Reading side-chain swaps in a minibinder against a Streptomyces PAS domain-containing protein

The binder covers a surface where a helix of the target, rich in aromatic and aliphatic side chains, lies beside strands bearing more hydrophobic residues, with charged groups around the rim. The target is a PAS domain-containing protein from Streptomyces, and the binder has 63 residues in three helices. All structures and binding effects here are computed, not measured.

Target sequence: MDEATAEGAASPWRNYFLILLDRIPVPTAVCDAHGEVLIANPAMAAEWGAAPGQLRGRNLLDLFRPRSQAQVDRLIDALRLGRRSRYPVGVSWRAGANGTEREGELTVDPVGDPSEDLPVLLALLRVHEDTPPAPAPGREAASPVETRILALAAAGATTASIGGHLGLTVDGVNYHLTRLSRRWRVQGRTALVAKAYVLGVLAPGVWPPAAAEAPTAEFPEG

Starting binder: SMSPEEGQRLFREILARLFEIGGMGDLFEETMRRLERAAENGDDFDRAVRAALRDAREANAAR

This is the structural model for those sequences.
């Protein structure tokens, strides 16, 4: 404790910040006002198949290609005006050793000590998966049980057959279908199945019908 | 190099942004106060961070 305390004597929050940065599953970098990386977390480095230290000194615009110059210009103008709003930039880059093209959104938050001439930039990357965007989180999604019911229904199974597969009564299956209909604001089995494909609950192009592979948020359990 | 005020500011900004991305923006202030108290108390901060992030995600999932 005493030796660790001595290392953080000037500011324990520097050490605490490094701890948080190491634990964040979201790719994150701290940059100078010109976009040069000062610190990158492990998740950011993993996008390049690299260790965090290997990103130091690289410029964000060399790592990530902006998809919209207007968004970059908006960020630059905001920095000149001292604005504190977060500034999204759509980006693409070649990930890992395989060089797979990926897309995402880099959000840049200017953060500065009032005694400094230029702000420090906090950059967070939201990686877009190759799957279509999922519907908004919350009550619009289907539970695992509801998803299995929908897959069987899409295959043409009767309510009784669905119940047999899942260990539910006919009334139990109908209960779930009724709840889905109300939640998704549709009526009838055909509309439910169609909506399940629209919402990304069922995988398109797969027979027999099956649950879509949900992109899991990279927020690990503690 | 990083000043003491810069370190705490960056911590707050990252945590706020993480909570916003996760749809947990309304849980940010309570979580931040919890971590500030852990720092004041000299608690094991890595454990405190892990627990706070877990609890926030569980609270968000319950609503």
């Amino acid at each position: 404790m005493d030796e660790a305390t001595a290392e953080g004597a000037a500011s324990p929050w520097r050490n605490y910040f490094l701890i948080l940065l190491d634990r964040i599953p979201v790719p994150t970098a701290v940059c100078d006002a010109h976009g040069e990386v000062l610190i990158a977390n492990p998740a950011m480095a993993a996008e390049w198949g690299a260790a965090p230290g290997q990103l130091r000194g690289r410029n964000l615009l060399d790592l990530f290609r902006p998809r919209s110059q207007a968004q970059v210009d908006r960020l630059i103008d905001a920095l000149r005006l001292g604005r504190r709003s977060r500034y999204p930039v759509g980006v693409s880059w070649r990930a890992g050793a395989n060089g797979t093209e990926r897309e995402g959104e880099l959000t840049v938050d200017p953060v500065g000590d009032p005694s400094e001439d230029l702000p420090v930039l906090l950059a967070l990357l939201r990686v877009h998966e190759d799957t279509p965007p999922a519907p908004a989180p919350g009550r619009e999604a289907a539970s695992p049980v509801e998803t299995r019911i929908l897959a069987l229904a899409a295959a043409g199974a009767t309510t009784a057959s669905i119940g047999g597969h899942l260990g539910l009564t006919v009334d139990g299956v109908n209960y779930h279908l009724t709840r889905l209909s109300r939640r998704w604001r549709v009526q009838g089995r055909t509309a439910l199945v169609a909506k399940a494909y629209v919402l990304g609950v069922l995988a398109p192009g797969v027979w027999p019908p099956a649950a879509a592979e949900a992109p899991t948020a990279e927020f690990p359990e503690g | 190099s990083m000043s003491p005020e810069e370190g705490q500011r960056l911590f707050r900004e990252i945590l706020a942004r993480l909570f916003e991305i996760g749809g947990m923006g309304d849980l940010f202030e309570e979580t931040m106060r919890r971590l500030e108290r852990a720092a004041e108390n000299g608690d094991d901060f890595d454990r405190a961070v892990r627990a706070a992030l877990r609890d926030a995600r569980e609270a968000n999932a319950a609503r």

Each step swaps binder residues in the template, the best design so far, which begins as the starting binder.

Step 1. What does A16S/R57K do, in helices 1 and 3?

Prediction: Modelled affinity is about unchanged. Neither position holds a steady contact before or after, which probably explains the indifference, although binder L18 and I21 now meet target L124. The template stays.

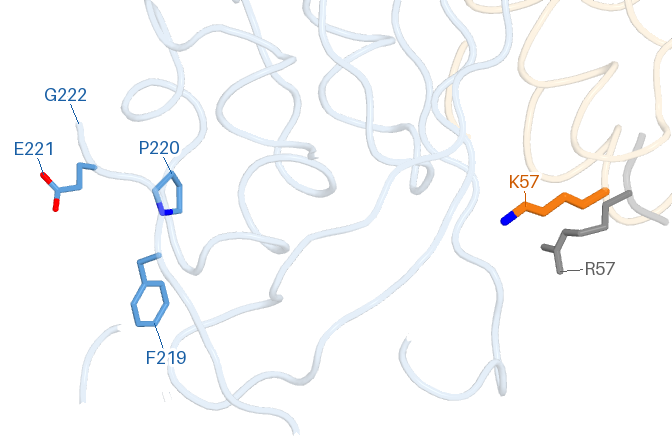
R57K near target F219, P220 and E221, with the old side chain gray, the new one orange and target residues blue. The close-ups each come from a single predicted structure, whose polar contacts are dashed; the text follows the consensus of the predictions, so the two can differ.

Step 2. How does R17E/I21E fare in helix 1?

Prediction: The variant is far less likely to bind, by the model, and is set aside. Binder R17 lies against target R86 and L124, while binder I21 grazes target L124 and R126. With the glutamates, no reliable pose emerges. Two acids may be poorly suited to a partly hydrophobic patch near target D109.

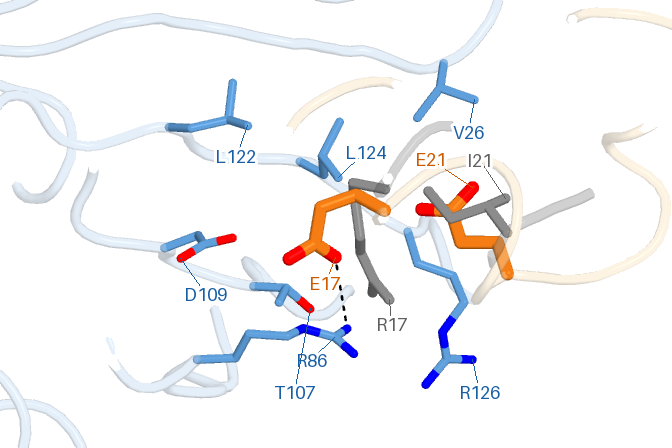
R17E/I21E with target R86, D109, L124 and R126.

Step 3. What follows from S3V/R9H?

Prediction: The pair is predicted to be tolerated, with no advantage. In the opening loop, valine reaches target R14, F17 and I39, where serine has no steady partner. Histidine keeps the arginine's contact with target V111 but loses target G112. The template is unchanged.

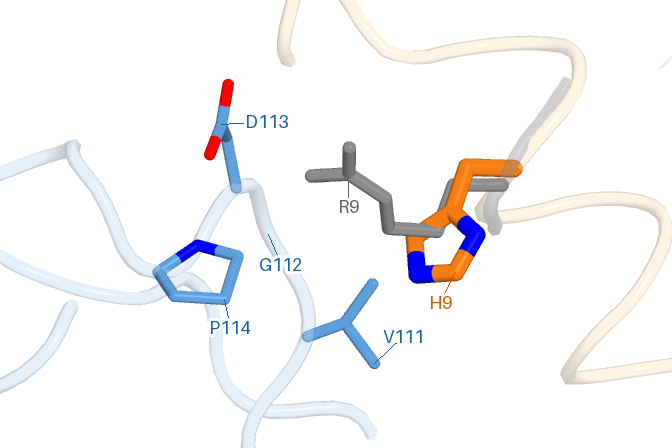
R9H beside target V111, G112 and D113.

Step 4. What about E36F/R57L, in helices 2 and 3?

Prediction: Predicted affinity falls steeply, so neither swap is kept. Binder E36 rests on target W13, binder R57 has no steady contact, and the variant cannot be placed with confidence. Replacing two charges with hydrophobic groups may disturb the helical bundle or its fit.

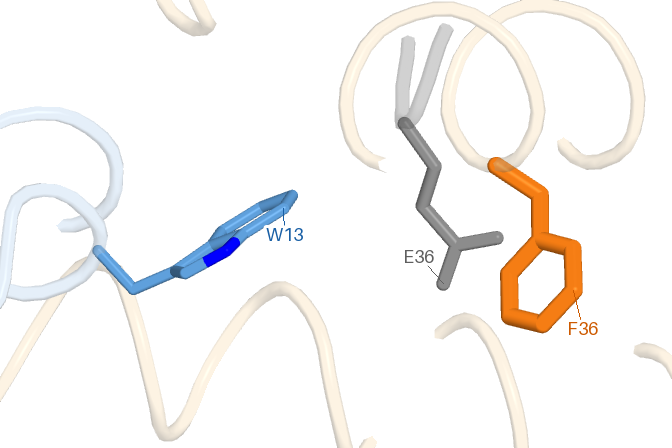
E36F beside target W13, overlaid on the template's pose.

Step 5. How does I14T, in helix 1, affect binding?

Prediction: The design is predicted to bind far better and becomes the template. Threonine keeps the contacts with target F17 and L20 and here gives up target L122, while binder L10 gains target V120. The smaller branched side chain may let the helix settle more comfortably, though the contacts hardly explain so large a gain.

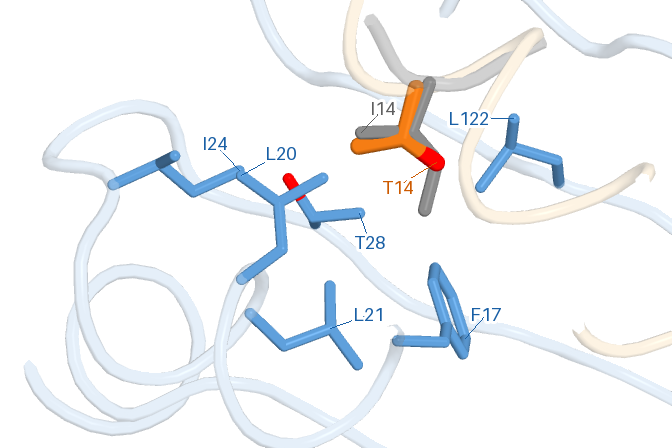
I14T among target F17, L20 and L122.

Step 6. What happens with F11V/D46E?

Prediction: The pair is expected to hurt and is dropped. Binder F11 spans target W13, Y16, F17 and L20, whereas valine reaches only W13 and F17. Binder L10 and L15 also lose contacts. In helix 3, glutamate preserves the salt bridge to target R23, so thinner hydrophobic packing is a possible cause.

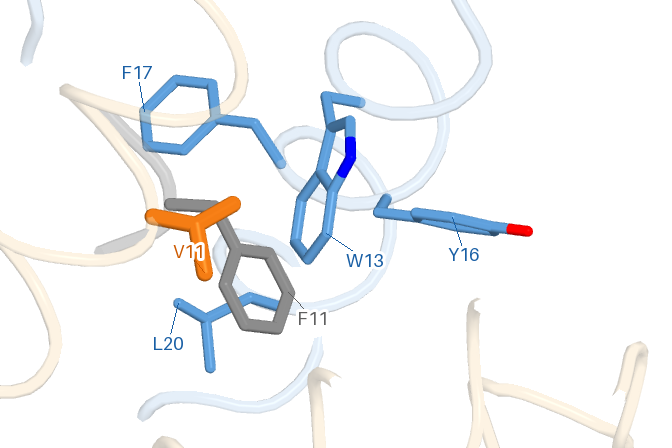
F11V with target W13, Y16, F17 and L20.

Step 7. Where does L10G/F11A lead?

Prediction: This variant is predicted to bind far worse, and the template stands. Binder L10 touches target F17, V30, V111 and V120, next to the aromatic patch under binder F11. With both trimmed, the model finds no dependable arrangement. Lost packing and glycine's tendency to loosen helices could both contribute.

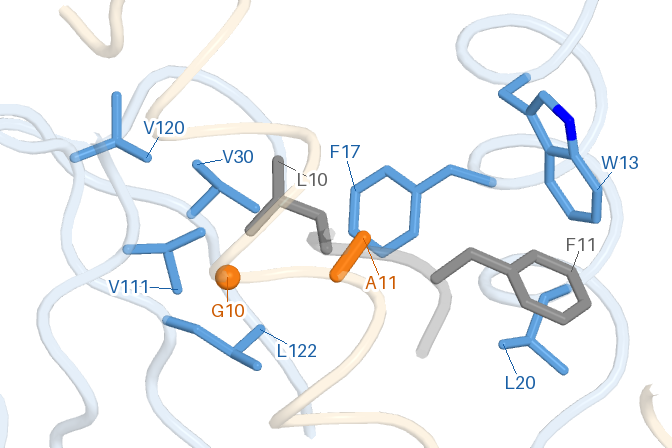
L10G/F11A overlaid on the template's pose, with target W13, F17, V111 and V120.

Step 8. And G7A/L10R?

Prediction: The swaps are predicted to be severely damaging, leave no convincing pose and are discarded. Arginine would bring a charge into the hydrophobic site of binder L10. Alanine might crowd the spot where binder G7 skims target W13, R14 and F17.

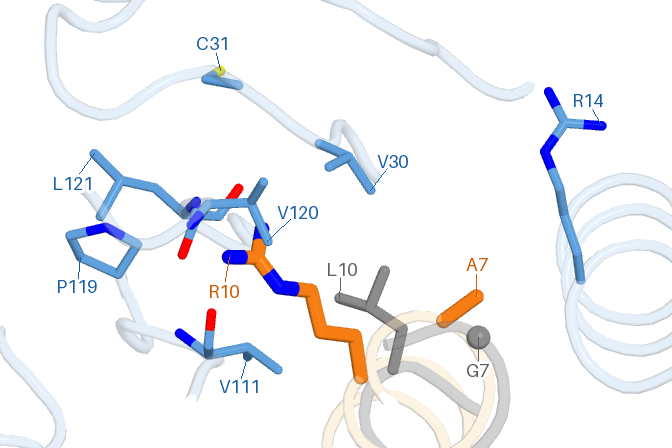
G7A/L10R overlaid on the template's pose, near target R14, V30, V111 and V120.

Step 9. What is the effect of P4D/L18S, toward opposite ends of helix 1?

Prediction: Predicted affinity rises, and both swaps enter the template. Proline only brushes the target, but aspartate fits against target S11, P12 and W13 and hydrogen bonds to the W13 backbone. Serine loosens the leucine's hold on target I24 and V26. Aspartate suits the exposed backbone amides at the start of a helix, which may explain the gain, although neither swap is tested alone.

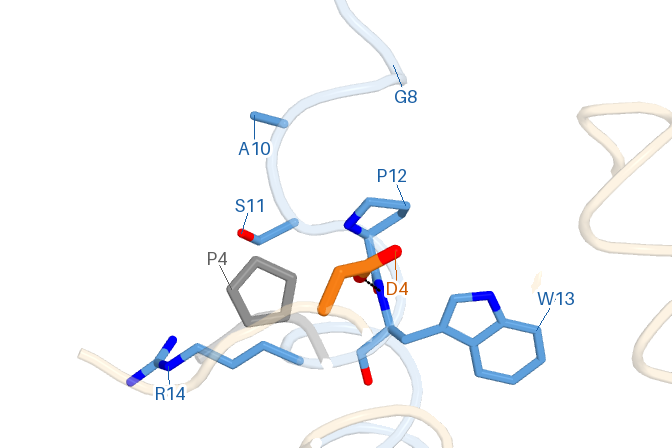
P4D beside target S11, P12 and W13.

Step 10. How does F11Y/E20L compare?

Prediction: By the model, it is less likely to bind, so the template holds. Tyrosine meets the same target residues as phenylalanine, while leucine forfeits the salt bridge from binder E20 to target R86. That loss is a plausible cause, but the added hydroxyl could also carry a cost.

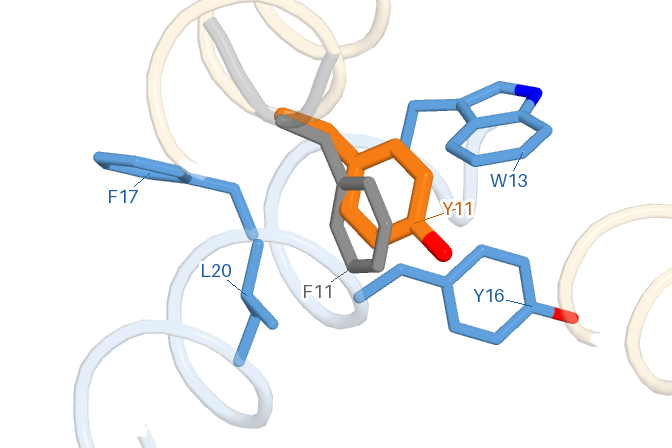
F11Y with target W13, Y16, F17 and L20, the old binder overlaid on the new pose.

Step 11. What does Q8R/L15D bring?

Prediction: A large fall in predicted affinity rules this pair out. In the template, binder Q8 leans on target W13 and binder L15 on target L20, but the variant's placement is uncertain. An aspartate facing leucine would probably be costly to bury.

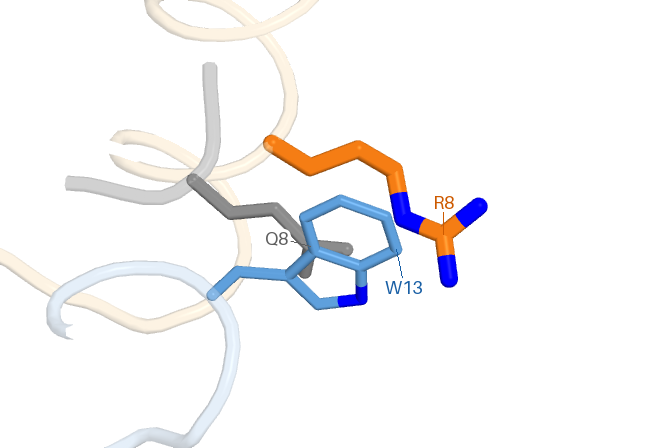
Q8R beside target W13.

Step 12. What comes of D4Y?

Prediction: It is expected to hurt badly and is not kept. Tyrosine still touches target W13 but loses the backbone hydrogen bond and the contacts with target S11 and P12. The binder shifts, and helix 2 trades contacts with target W13 for R23 and I24. This suggests that the aspartate helps fix the pose.

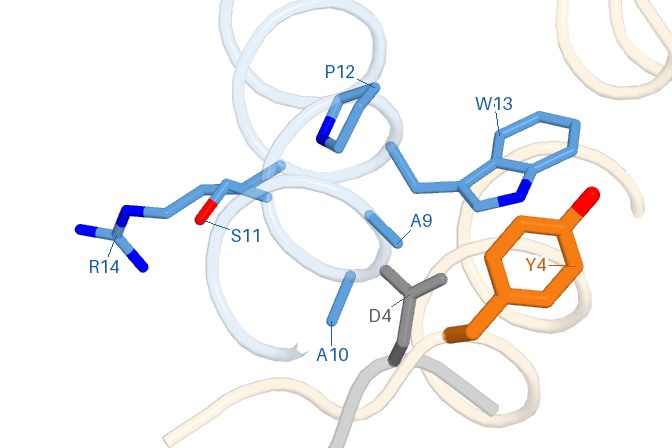
D4Y near target S11, P12 and W13.

Step 13. How does the design respond to E36V/R50D?

Prediction: Computed affinity hardly moves, and the template remains. Aspartate replaces a like-charge pairing with a salt bridge to target R23 and adds a hydrogen bond to target Y175. Valine, however, retains little of the glutamate's contact with target W13. The effects may cancel, or both may be small.

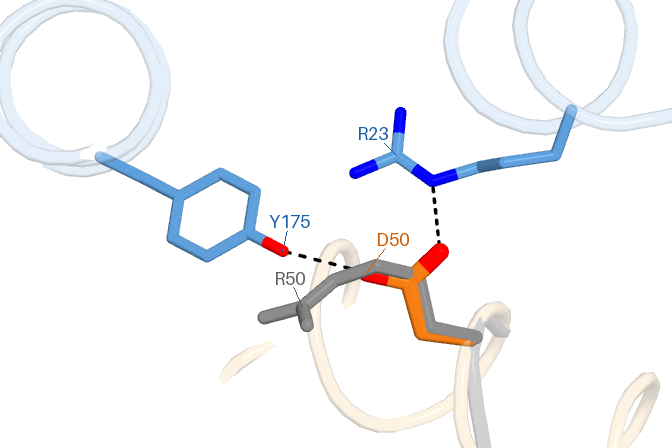
R50D with target R23 and Y175, the old binder overlaid on the new pose.

Step 14. What about Q8R/R17Q, both in helix 1?

Prediction: The pair is predicted to be advantageous and is carried forward. Position 8 stays on target W13. At 17, glutamine still lies against target R86 and L124, and a hydrogen bond to target D109 replaces a salt bridge. Binder E13 gains a salt bridge to target R86, so relief of repulsion there is a reasonable explanation. Since Q8R is accommodated here, L15D is the likelier culprit in step 11.

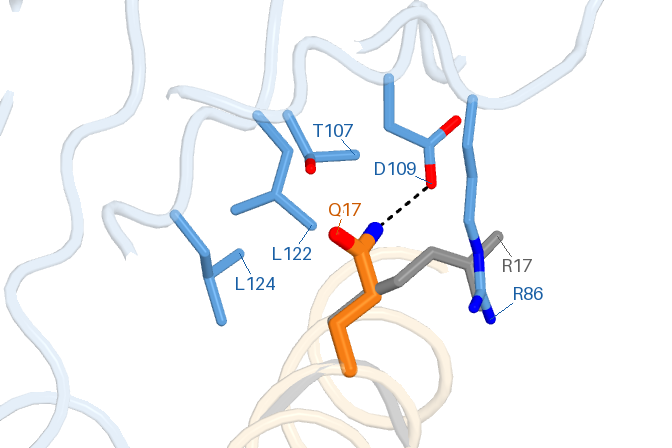
R17Q with target R86, D109 and L124, the old binder overlaid on the new pose.

Step 15. What results from M2Y/R8W?

Prediction: The design is predicted to bind much worse and is dropped. Binder M2 lies on target R14 and F17, and binder R8 on target W13. No trustworthy pose survives the swaps, perhaps because bulky rings fit less easily than flexible chains.

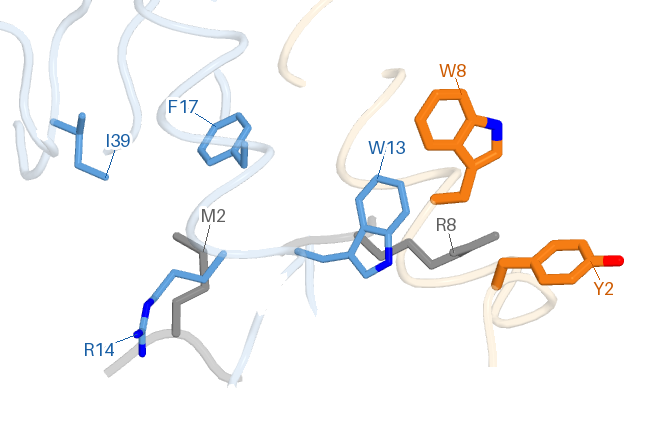
M2Y/R8W overlaid on the template's pose, with target W13, R14 and F17.

Step 16. How does R9A/L10V fare?

Prediction: Expected binding is about the same, leaving the template in place. Alanine lets go of target V111, while valine keeps target F17 and V111 but not V120. A smaller hydrophobic residue apparently suffices at position 10.

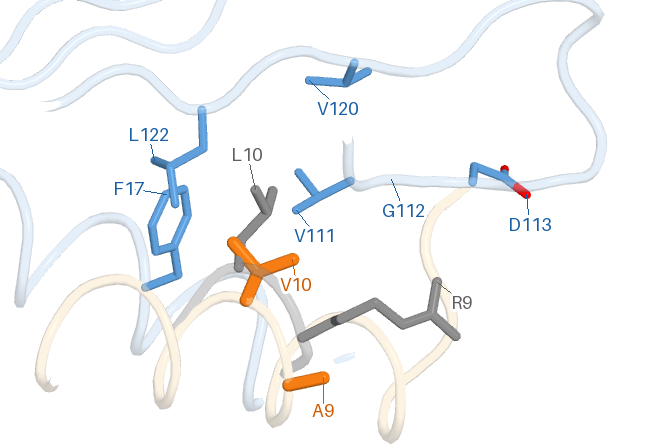
R9A/L10V with target F17, V111 and V120.

Step 17. What does A16S/D46E do?

Prediction: It is predicted to be neutral and is not adopted. Serine hydrogen bonds to target R86, which alanine only grazes. Glutamate, like aspartate, touches target I19 and pairs with target R23. Either acid seems to serve, which points toward F11V in step 6.

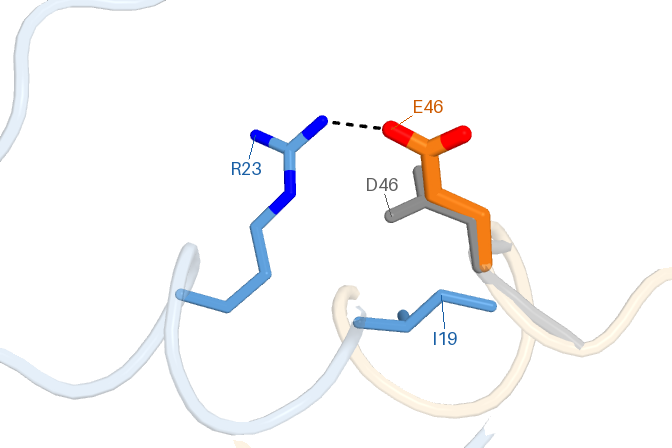
D46E beside target I19 and R23.

Step 18. What happens with M2L/F11A?

Prediction: Predicted affinity stays roughly level, and the template is retained. Leucine keeps target R14 but loses F17, and alanine keeps target W13 and F17 but loses Y16 and L20. The contacts do not explain why this is tolerated when step 6 is not, though the template and partner swap differ.

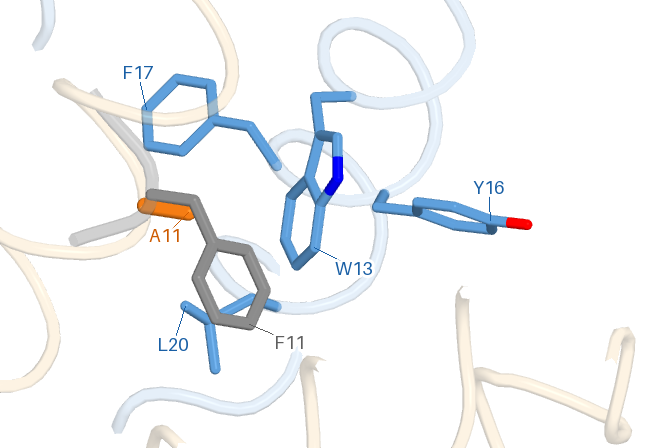
F11A with target W13, Y16, F17 and L20.

The best design overall comes from step 14. It carries P4D/Q8R/I14T/R17Q/L18S, has a confidently modelled interface and is predicted to bind far better than the start.

Final binder: SMSDEEGRRLFRETLAQSFEIGGMGDLFEETMRRLERAAENGDDFDRAVRAALRDAREANAAR

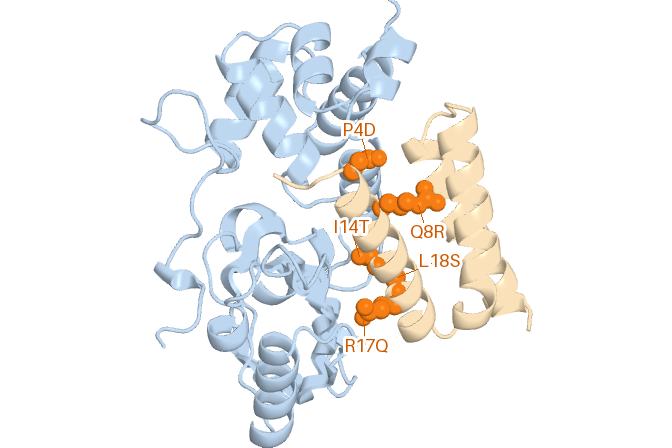
The final complex, with the target pale blue, the binder pale orange and side chains that differ from the start as orange spheres.

The predictions favor an interface carried mainly by binder helix 1: aspartate at 4 for the backbone of target W13, leucine or valine at 10 against target F17 and V111, and leucine at 15 on target L20. Threonine over isoleucine at 14 is the clearest single gain. Phenylalanine at 11 makes broad contact, but its ring is not always required. Near target R86, the favored designs have glutamine at 17 and glutamate at 20, while either acid at 46 pairs with target R23.

The predictions disfavor tyrosine at binder position 4. With less certainty, because these swaps come in pairs, they also weigh against glycine or arginine at 10, aspartate at 15, acids at both 17 and 21, large rings at both 2 and 8, and hydrophobic residues at both 36 and 57.